# Fitting a minibinder to the surface of SdhE

On the FAD assembly factor SdhE from Vibrio vulnificus, an arginine-bearing loop leads into a helix where hydrophobic side chains sit among acidic ones. A 93-residue minibinder was modelled over this surface, covering it mainly with its third and fourth helices.

Target sequence: MYTTEEKARIRWACRRGMLELDVVVMPFFEECFDKLSEQEQRDFVSLLECDDPDLFTWVMGHGRSENLGHASMVDKIVAHNLSKVR

Starting binder: PSDAELIDERLGRRPFVRRIMRRGLERGRLTPTAIDLVVDAADRGDEEEIVRLGRLVLESLAADEGEEVPPDVTREDIADLMDVFREMHRRMQ

Here is the predicted structure of the unmutated complex.
Amino acid sequence: MYTTEEKARIRWACRRGMLELDVVVMPFFEECFDKLSEQEQRDFVSLLECDDPDLFTWVMGHGRSENLGHASMVDKIVAHNLSKVR
Amino acid sequence: PSDAELIDERLGRRPFVRRIMRRGLERGRLTPTAIDLVVDAADRGDEEEIVRLGRLVLESLAADEGEEVPPDVTREDIADLMDVFREMHRRMQ
């Protein structure tokens, strides 16, 4: 499990400097990360190590990672963003 | 009016927010895709979600300048910021 200090660093890493990514990734972290399994949390943290152009491509639905854990995590992030209606 | 003039006009009484939005514009952060995503999310959200989203946007842009959002930025400051995004979005249509 991640400590408060570790989660603060993960939150900082969610800020990519692209508004397109920040407005999708950050709310997922704040609202969903603690509810993920340990493996899903590790997949999320490792996803943040990918380059911004790759993350942008995947989040926009213009491509898919060969890493199955990353691809599954992107699906969850996108689904959360779309479900925020209501 | 230009996007710069819009920011100056609508955020003139919000100096921190105006400055950060102007810098975001100058840095090319306010892309059509970003504006679409922000406005679409705001349109889906209730008032509390809109404030949270606008603050997130402001934080993201301020970080480019090495700054943190001051604690005295109000909900009204954020609402004016979001109105600017809505107007930019409208002008794209």
């Amino acid at each position: 499990m991640y400590t408060t200090e570790e989660k603060a660093r993960i939150r900082w890493a969610c800020r990519r400097g692209m508004l397109e990514l920040d407005v999708v990734v950050m709310p997922f972290f704040e609202e969903c990360f603690d509810k993920l399994s340990e493996q899903e949390q590790r997949d999320f943290v490792s996803l943040l190590e990918c380059d911004d152009p790759d993350l942008f491509t995947w989040v926009m639905g213009h491509g898919r990672s060969e890493n199955l854990g990353h691809a599954s995590m992107v699906d969850k992030i996108v689904a959360h963003n779309l479900s925020k209606v209501r | 009016p230009s996007d710069a003039e819009l920011i100056d006009e609508r955020l003139g009484r919000r100096p921190f927010v105006r400055r950060i939005m102007r810098r975001g514009l100058e840095r090319g952060r306010l892309t059509p895709t970003a504006i679409d995503l922000v406005v679409d999310a705001a349109d889906r959200g209730d008032e509390e979600e809109i404030v949270r989203l606008g603050r997130l946007v402001l934080e993201s842009l301020a970080a480019d300048e090495g700054e943190e959002v001051p604690p005295d930025v109000t909900r009204e400051d954020i609402a004016d910021l979001m109105d600017v995004f809505r107007e930019m979005h409208r002008r794209m249509q």

All structures and outcomes here were computed, not measured. Each mutant was built from the best design so far, the incumbent, and compared with it. Mutations always refer to the binder.

## 1. A34Q/R52D

Predicted binding strength for A34Q/R52D was far lower than for the starting design. In helix 3, A34 had rested against target L19 and E20, while R52 in helix 4 only grazed target E31. The mutant could not be placed reliably, perhaps because glutamine crowded a snug site.

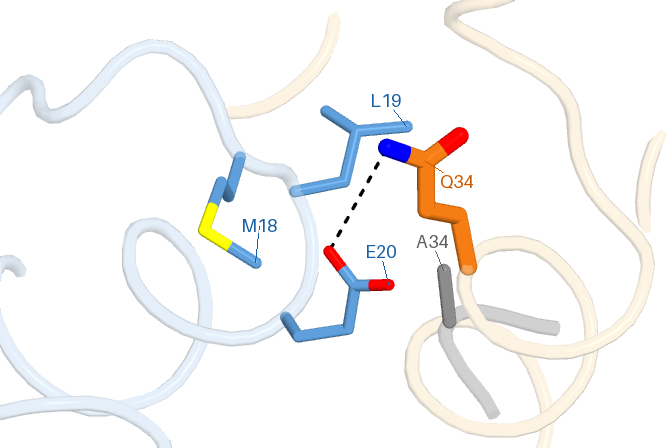
A34Q, with the old side chain gray, the new one orange and target M18, L19 and E20 blue. Dashes in these pictures mark polar contacts in a single prediction; the text counts only contacts that most of the models share.

## 2. A34R/D64H

The A34R/D64H variant was predicted to bind far less tightly than the incumbent. No dependable complex emerged. D64 in helix 4 had lacked a steady partner, so the bulky arginine at 34 was the likelier culprit.

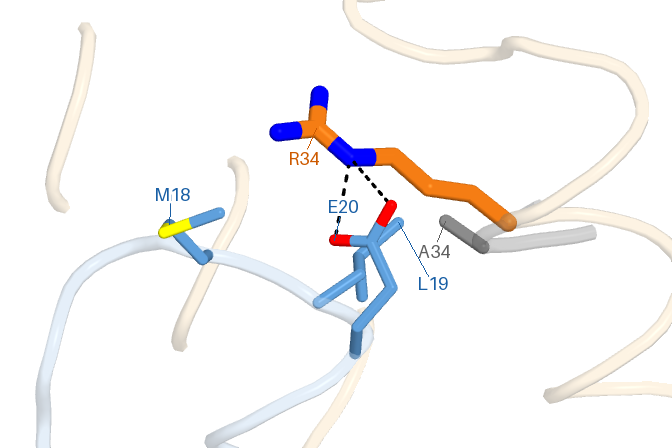
A34R beside target M18, L19 and E20.

## 3. R29E/L37F

R29E/L37F made the modelled binder less sticky. F37 in helix 3 added target V23 and V24 to leucine's contacts, but loop position 29 lost its hydrogen bond to the target G17 backbone. That loss may have outweighed the extra packing.

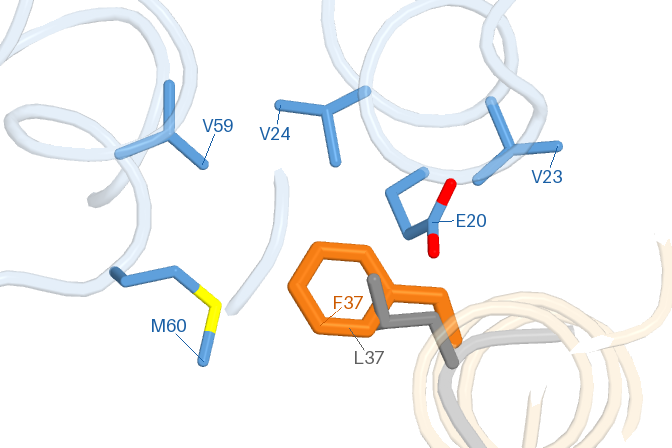
L37F among target E20, V23, V24 and M60.

## 4. A34K/E49A/F85L

Computed binding strength for A34K/E49A/F85L fell far below the incumbent's, with no trustworthy binding arrangement. Besides enlarging position 34, the mutations removed helix 4's E49, which had formed a salt bridge with target K84 despite lying near acidic target E31. F85 in helix 5 had only brushed target L19.

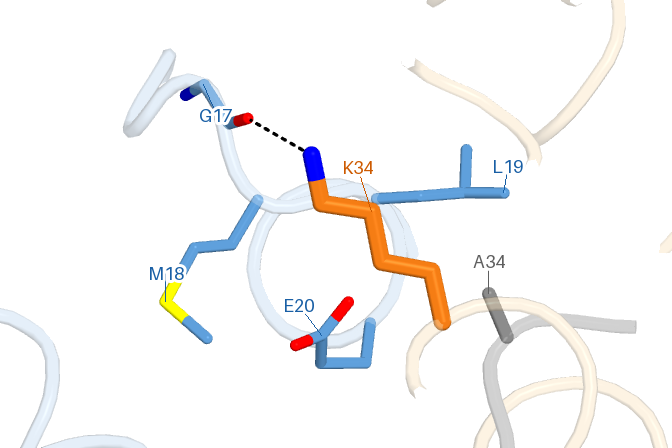
A34K beside target G17, M18, L19 and E20.

## 5. L56V/A63I

The L56V/A63I variant was predicted to bind more tightly and became the incumbent. Both sites lay in helix 4. V56 kept contact with target V23 and M26 but gave up P27, while I63 reached target G17 as well as R15. Fuller coverage of that loop may have helped, although binder R29 stopped packing against it.

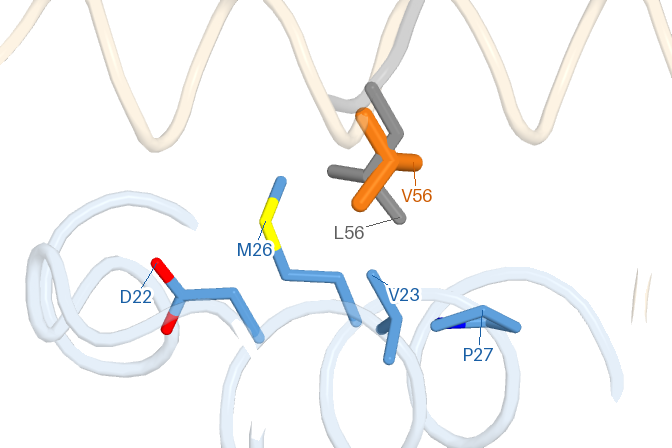
L56V near target D22, V23, M26 and P27.

## 6. T33A/A34V/V56A

T33A/A34V/V56A left the binder far less sticky in the prediction, and its placement was uncertain. The alanines trimmed side chains that had met target E20, V23 and M26, while valine added a branch at 34. Lost packing, crowding or both could have been responsible.

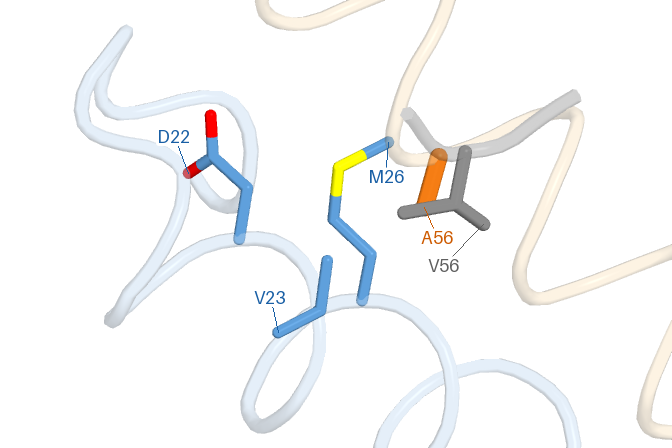
V56A facing target D22, V23 and M26.

## 7. R44D/S60Q

Expected binding strength for R44D/S60Q was far below the incumbent's. In helix 3, D44 lost arginine's hydrogen bond to the target N81 backbone. In helix 4, the longer Q60 hydrogen-bonded to target R15 instead of D22. The binder shifted, and its E59 lost a salt bridge to target R11.

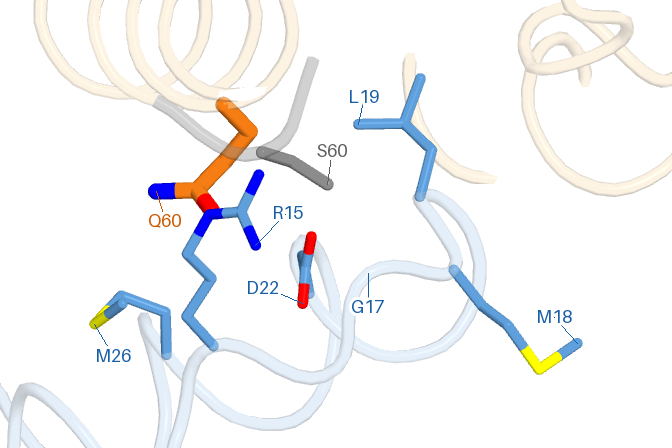
S60Q among target R15, L19, D22 and M26.

## 8. R44I/I63L

The R44I/I63L variant was predicted to bind less tightly than the incumbent. I44 lay against target K84 and V85, but its side chain could not hydrogen-bond to target N81. L63 kept target R15 and lost G17, suggesting that shape mattered even between similar hydrophobic residues.

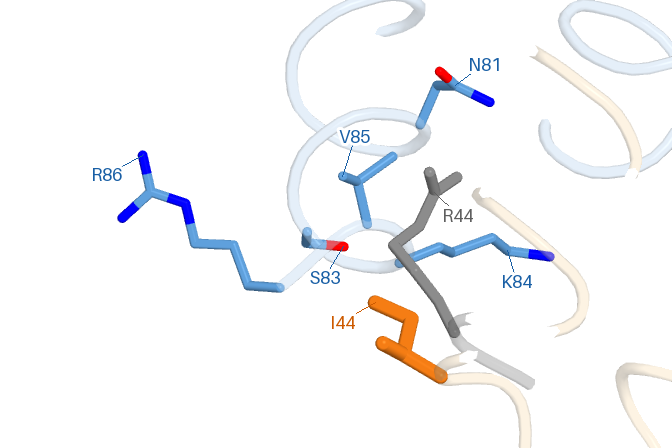
R44I near target N81, K84 and V85.

## 9. R29E/R44E

R29E/R44E reduced the binder's predicted stickiness. The two charge reversals removed hydrogen bonds to the target backbone, at G17 and N81. Arginine can donate to a backbone carbonyl and glutamate cannot, a plausible reason for the decline.

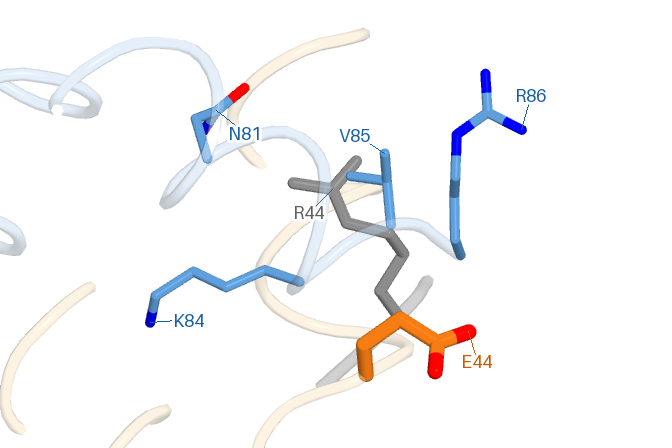
R44E near target N81, K84, V85 and R86.

## 10. A34K/V38F

Modelled binding strength for A34K/V38F was lower than the incumbent's. K34 formed a salt bridge with target E20 but left L19. F38, also in helix 3, met target E20, F56 and M60, whereas valine had only skimmed target V23. The binder sat differently, so these contacts were not simple additions to the old interface.

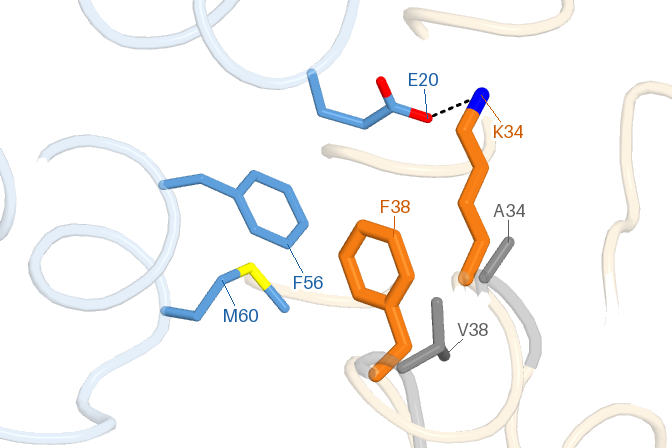
A34K/V38F with target E20, F56 and M60, the old binder laid onto the new pose.

## 11. A34G/V57I/L61Y

The A34G/V57I/L61Y variant was predicted to bind far less tightly. G34 made a backbone hydrogen bond to target E20 but lost alanine's packing. In helix 4, I57 added target V23, while Y61 scarcely reached target L19. Positions 34 and 61 had both covered that leucine, so loosening their grip may have been costly.

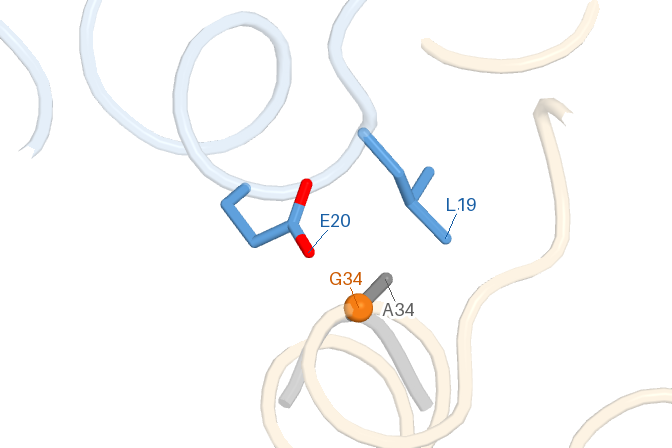
A34G beside target L19 and E20.

## 12. R44W/I63E/E68M

R44W/I63E/E68M rendered the modelled binder far less sticky. W44 spread over target K84, V85 and R86, hydrogen-bonding to the target backbone at V85 instead of N81. E63 nearly lost touch with the target loop, a possible cause of the drop. Binder loop position 68 made little contact before or after.

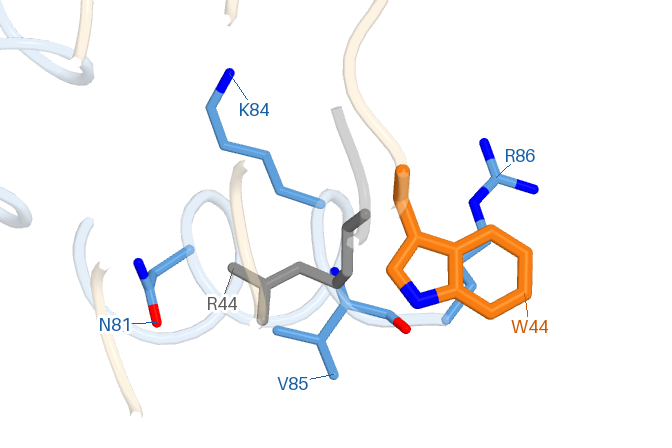
R44W near target N81, K84, V85 and R86.

## 13. T31K/R44I/I63H

Predicted binding strength for T31K/R44I/I63H was far lower than the incumbent's. H63 gained hydrogen bonds to target W12 and R15. However, loop residue K31 lost threonine's bond to target E20, I44 lost the one to target N81, and binder E59 lost its salt bridge. Together, the losses apparently prevailed.

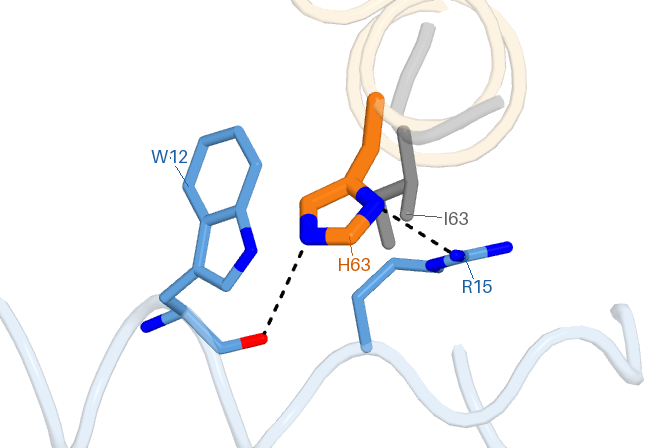
I63H with target W12 and R15, the old binder laid onto the new pose.

## 14. L37V/E59N/I63K

The L37V/E59N/I63K variant was predicted to bind more tightly and became the incumbent. V37 touched target V23 and M60 as well as E20. N59 traded the salt bridge with target R11 for hydrogen bonds to target R15. K63 lay along target R15, R16 and G17 and bonded to the R15 backbone.

Lysine beside arginines looks unpromising by charge, but its long stem can pack while its tip donates a hydrogen bond. No mutation was tested alone, so the credit belonged to the set.

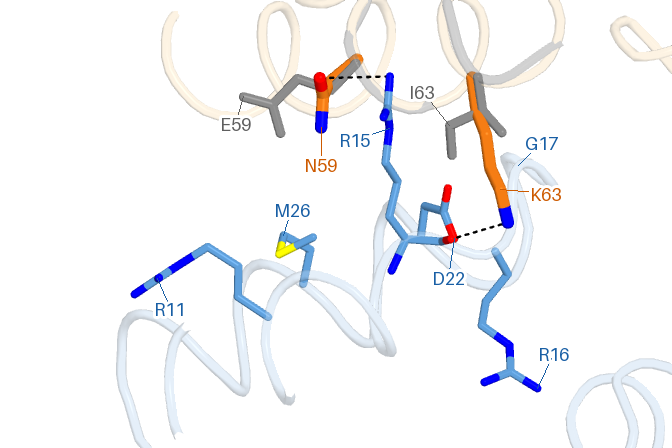
I63K/E59N near target R11, R15, R16 and G17.

## 15. A34H/K63D

A34H/K63D made the binder far less sticky in the prediction, leaving no convincing complex. Histidine put a ring where alanine had fitted, and aspartate lacked lysine's reach and donor group. Either could have hurt.

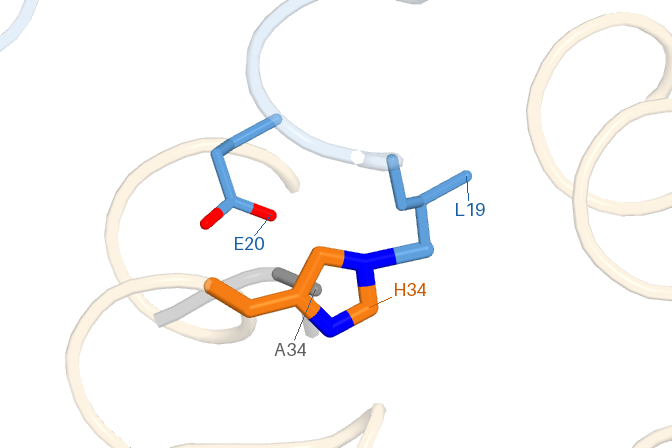
A34H beside target L19 and E20.

## 16. E49R/V57Y/K63Y

Computed binding strength for E49R/V57Y/K63Y was far below the incumbent's. Without a reliable structure, the cause remained open. R49 reversed the charge that had paired with target K84, and bulky tyrosines replaced side chains that had fitted against target L19 and the target loop.

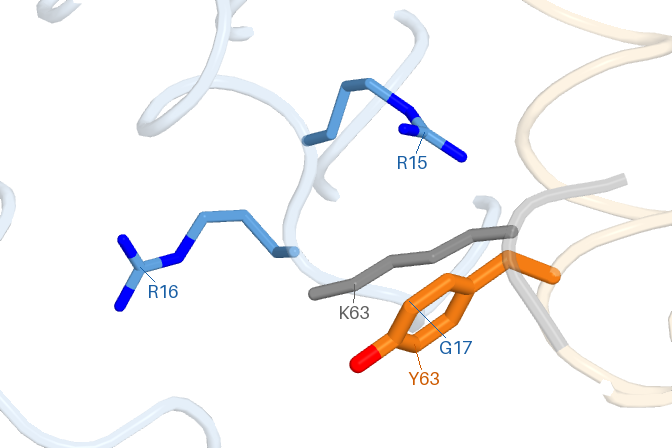
K63Y beside target R15, R16 and G17.

## 17. N59E/K63A

The N59E/K63A variant was predicted to bind far less tightly than the incumbent. With these starting residues restored, E59 had no steady partner and A63 merely packed against target R15. Binder D64 gained a salt bridge to that arginine, but the hydrogen bonds from binder positions 59, 63 and 67 vanished. Since V37 was retained, the comparison supported N59 and K63 as a pair.

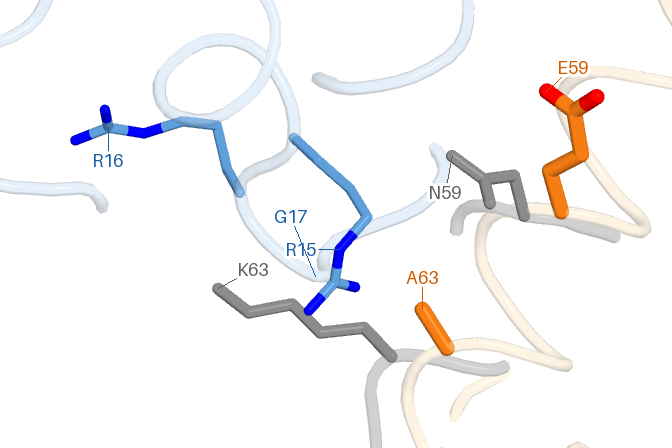
K63A/N59E beside target R15, R16 and G17.

## What SdhE wants from a binder

Mutant 14 was the best design, carrying L37V/L56V/E59N/A63K relative to the start, and its predicted binding was far stronger than the starting binder's.

Final binder: PSDAELIDERLGRRPFVRRIMRRGLERGRLTPTAIDVVVDAADRGDEEEIVRLGRVVLNSLAKDEGEEVPPDVTREDIADLMDVFREMHRRMQ

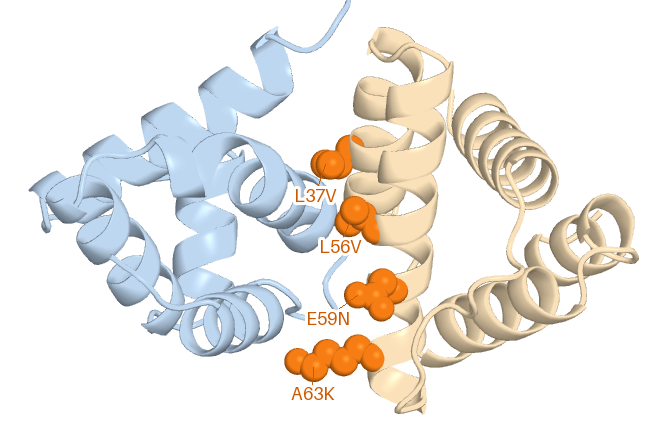
The final complex, with the target pale blue, the binder pale orange and side chains that differ from the start as orange spheres.

The predictions favored compact hydrophobic packing around target L19, V23 and M26, supplied by binder A34, V37, V38, L53, V56, V57 and L61. Alanine looked best suited to position 34: every mutant with a larger or smaller residue there lost, although each carried other mutations too.

Around that core, they favored hydrogen-bonding side chains: binder N59 and K63 at target R15, the short T31 and S60 at target E20 and D22, and the long donors R29 and R44 at the target backbone. Binder E49 supplied an acidic partner for target K84.

They disfavored combinations that resized position 34, put acids at 29, 44 or 63, or placed tyrosine at 57 or 61. New contacts alone were a poor guide, since several mutants gained them and still fell in predicted affinity.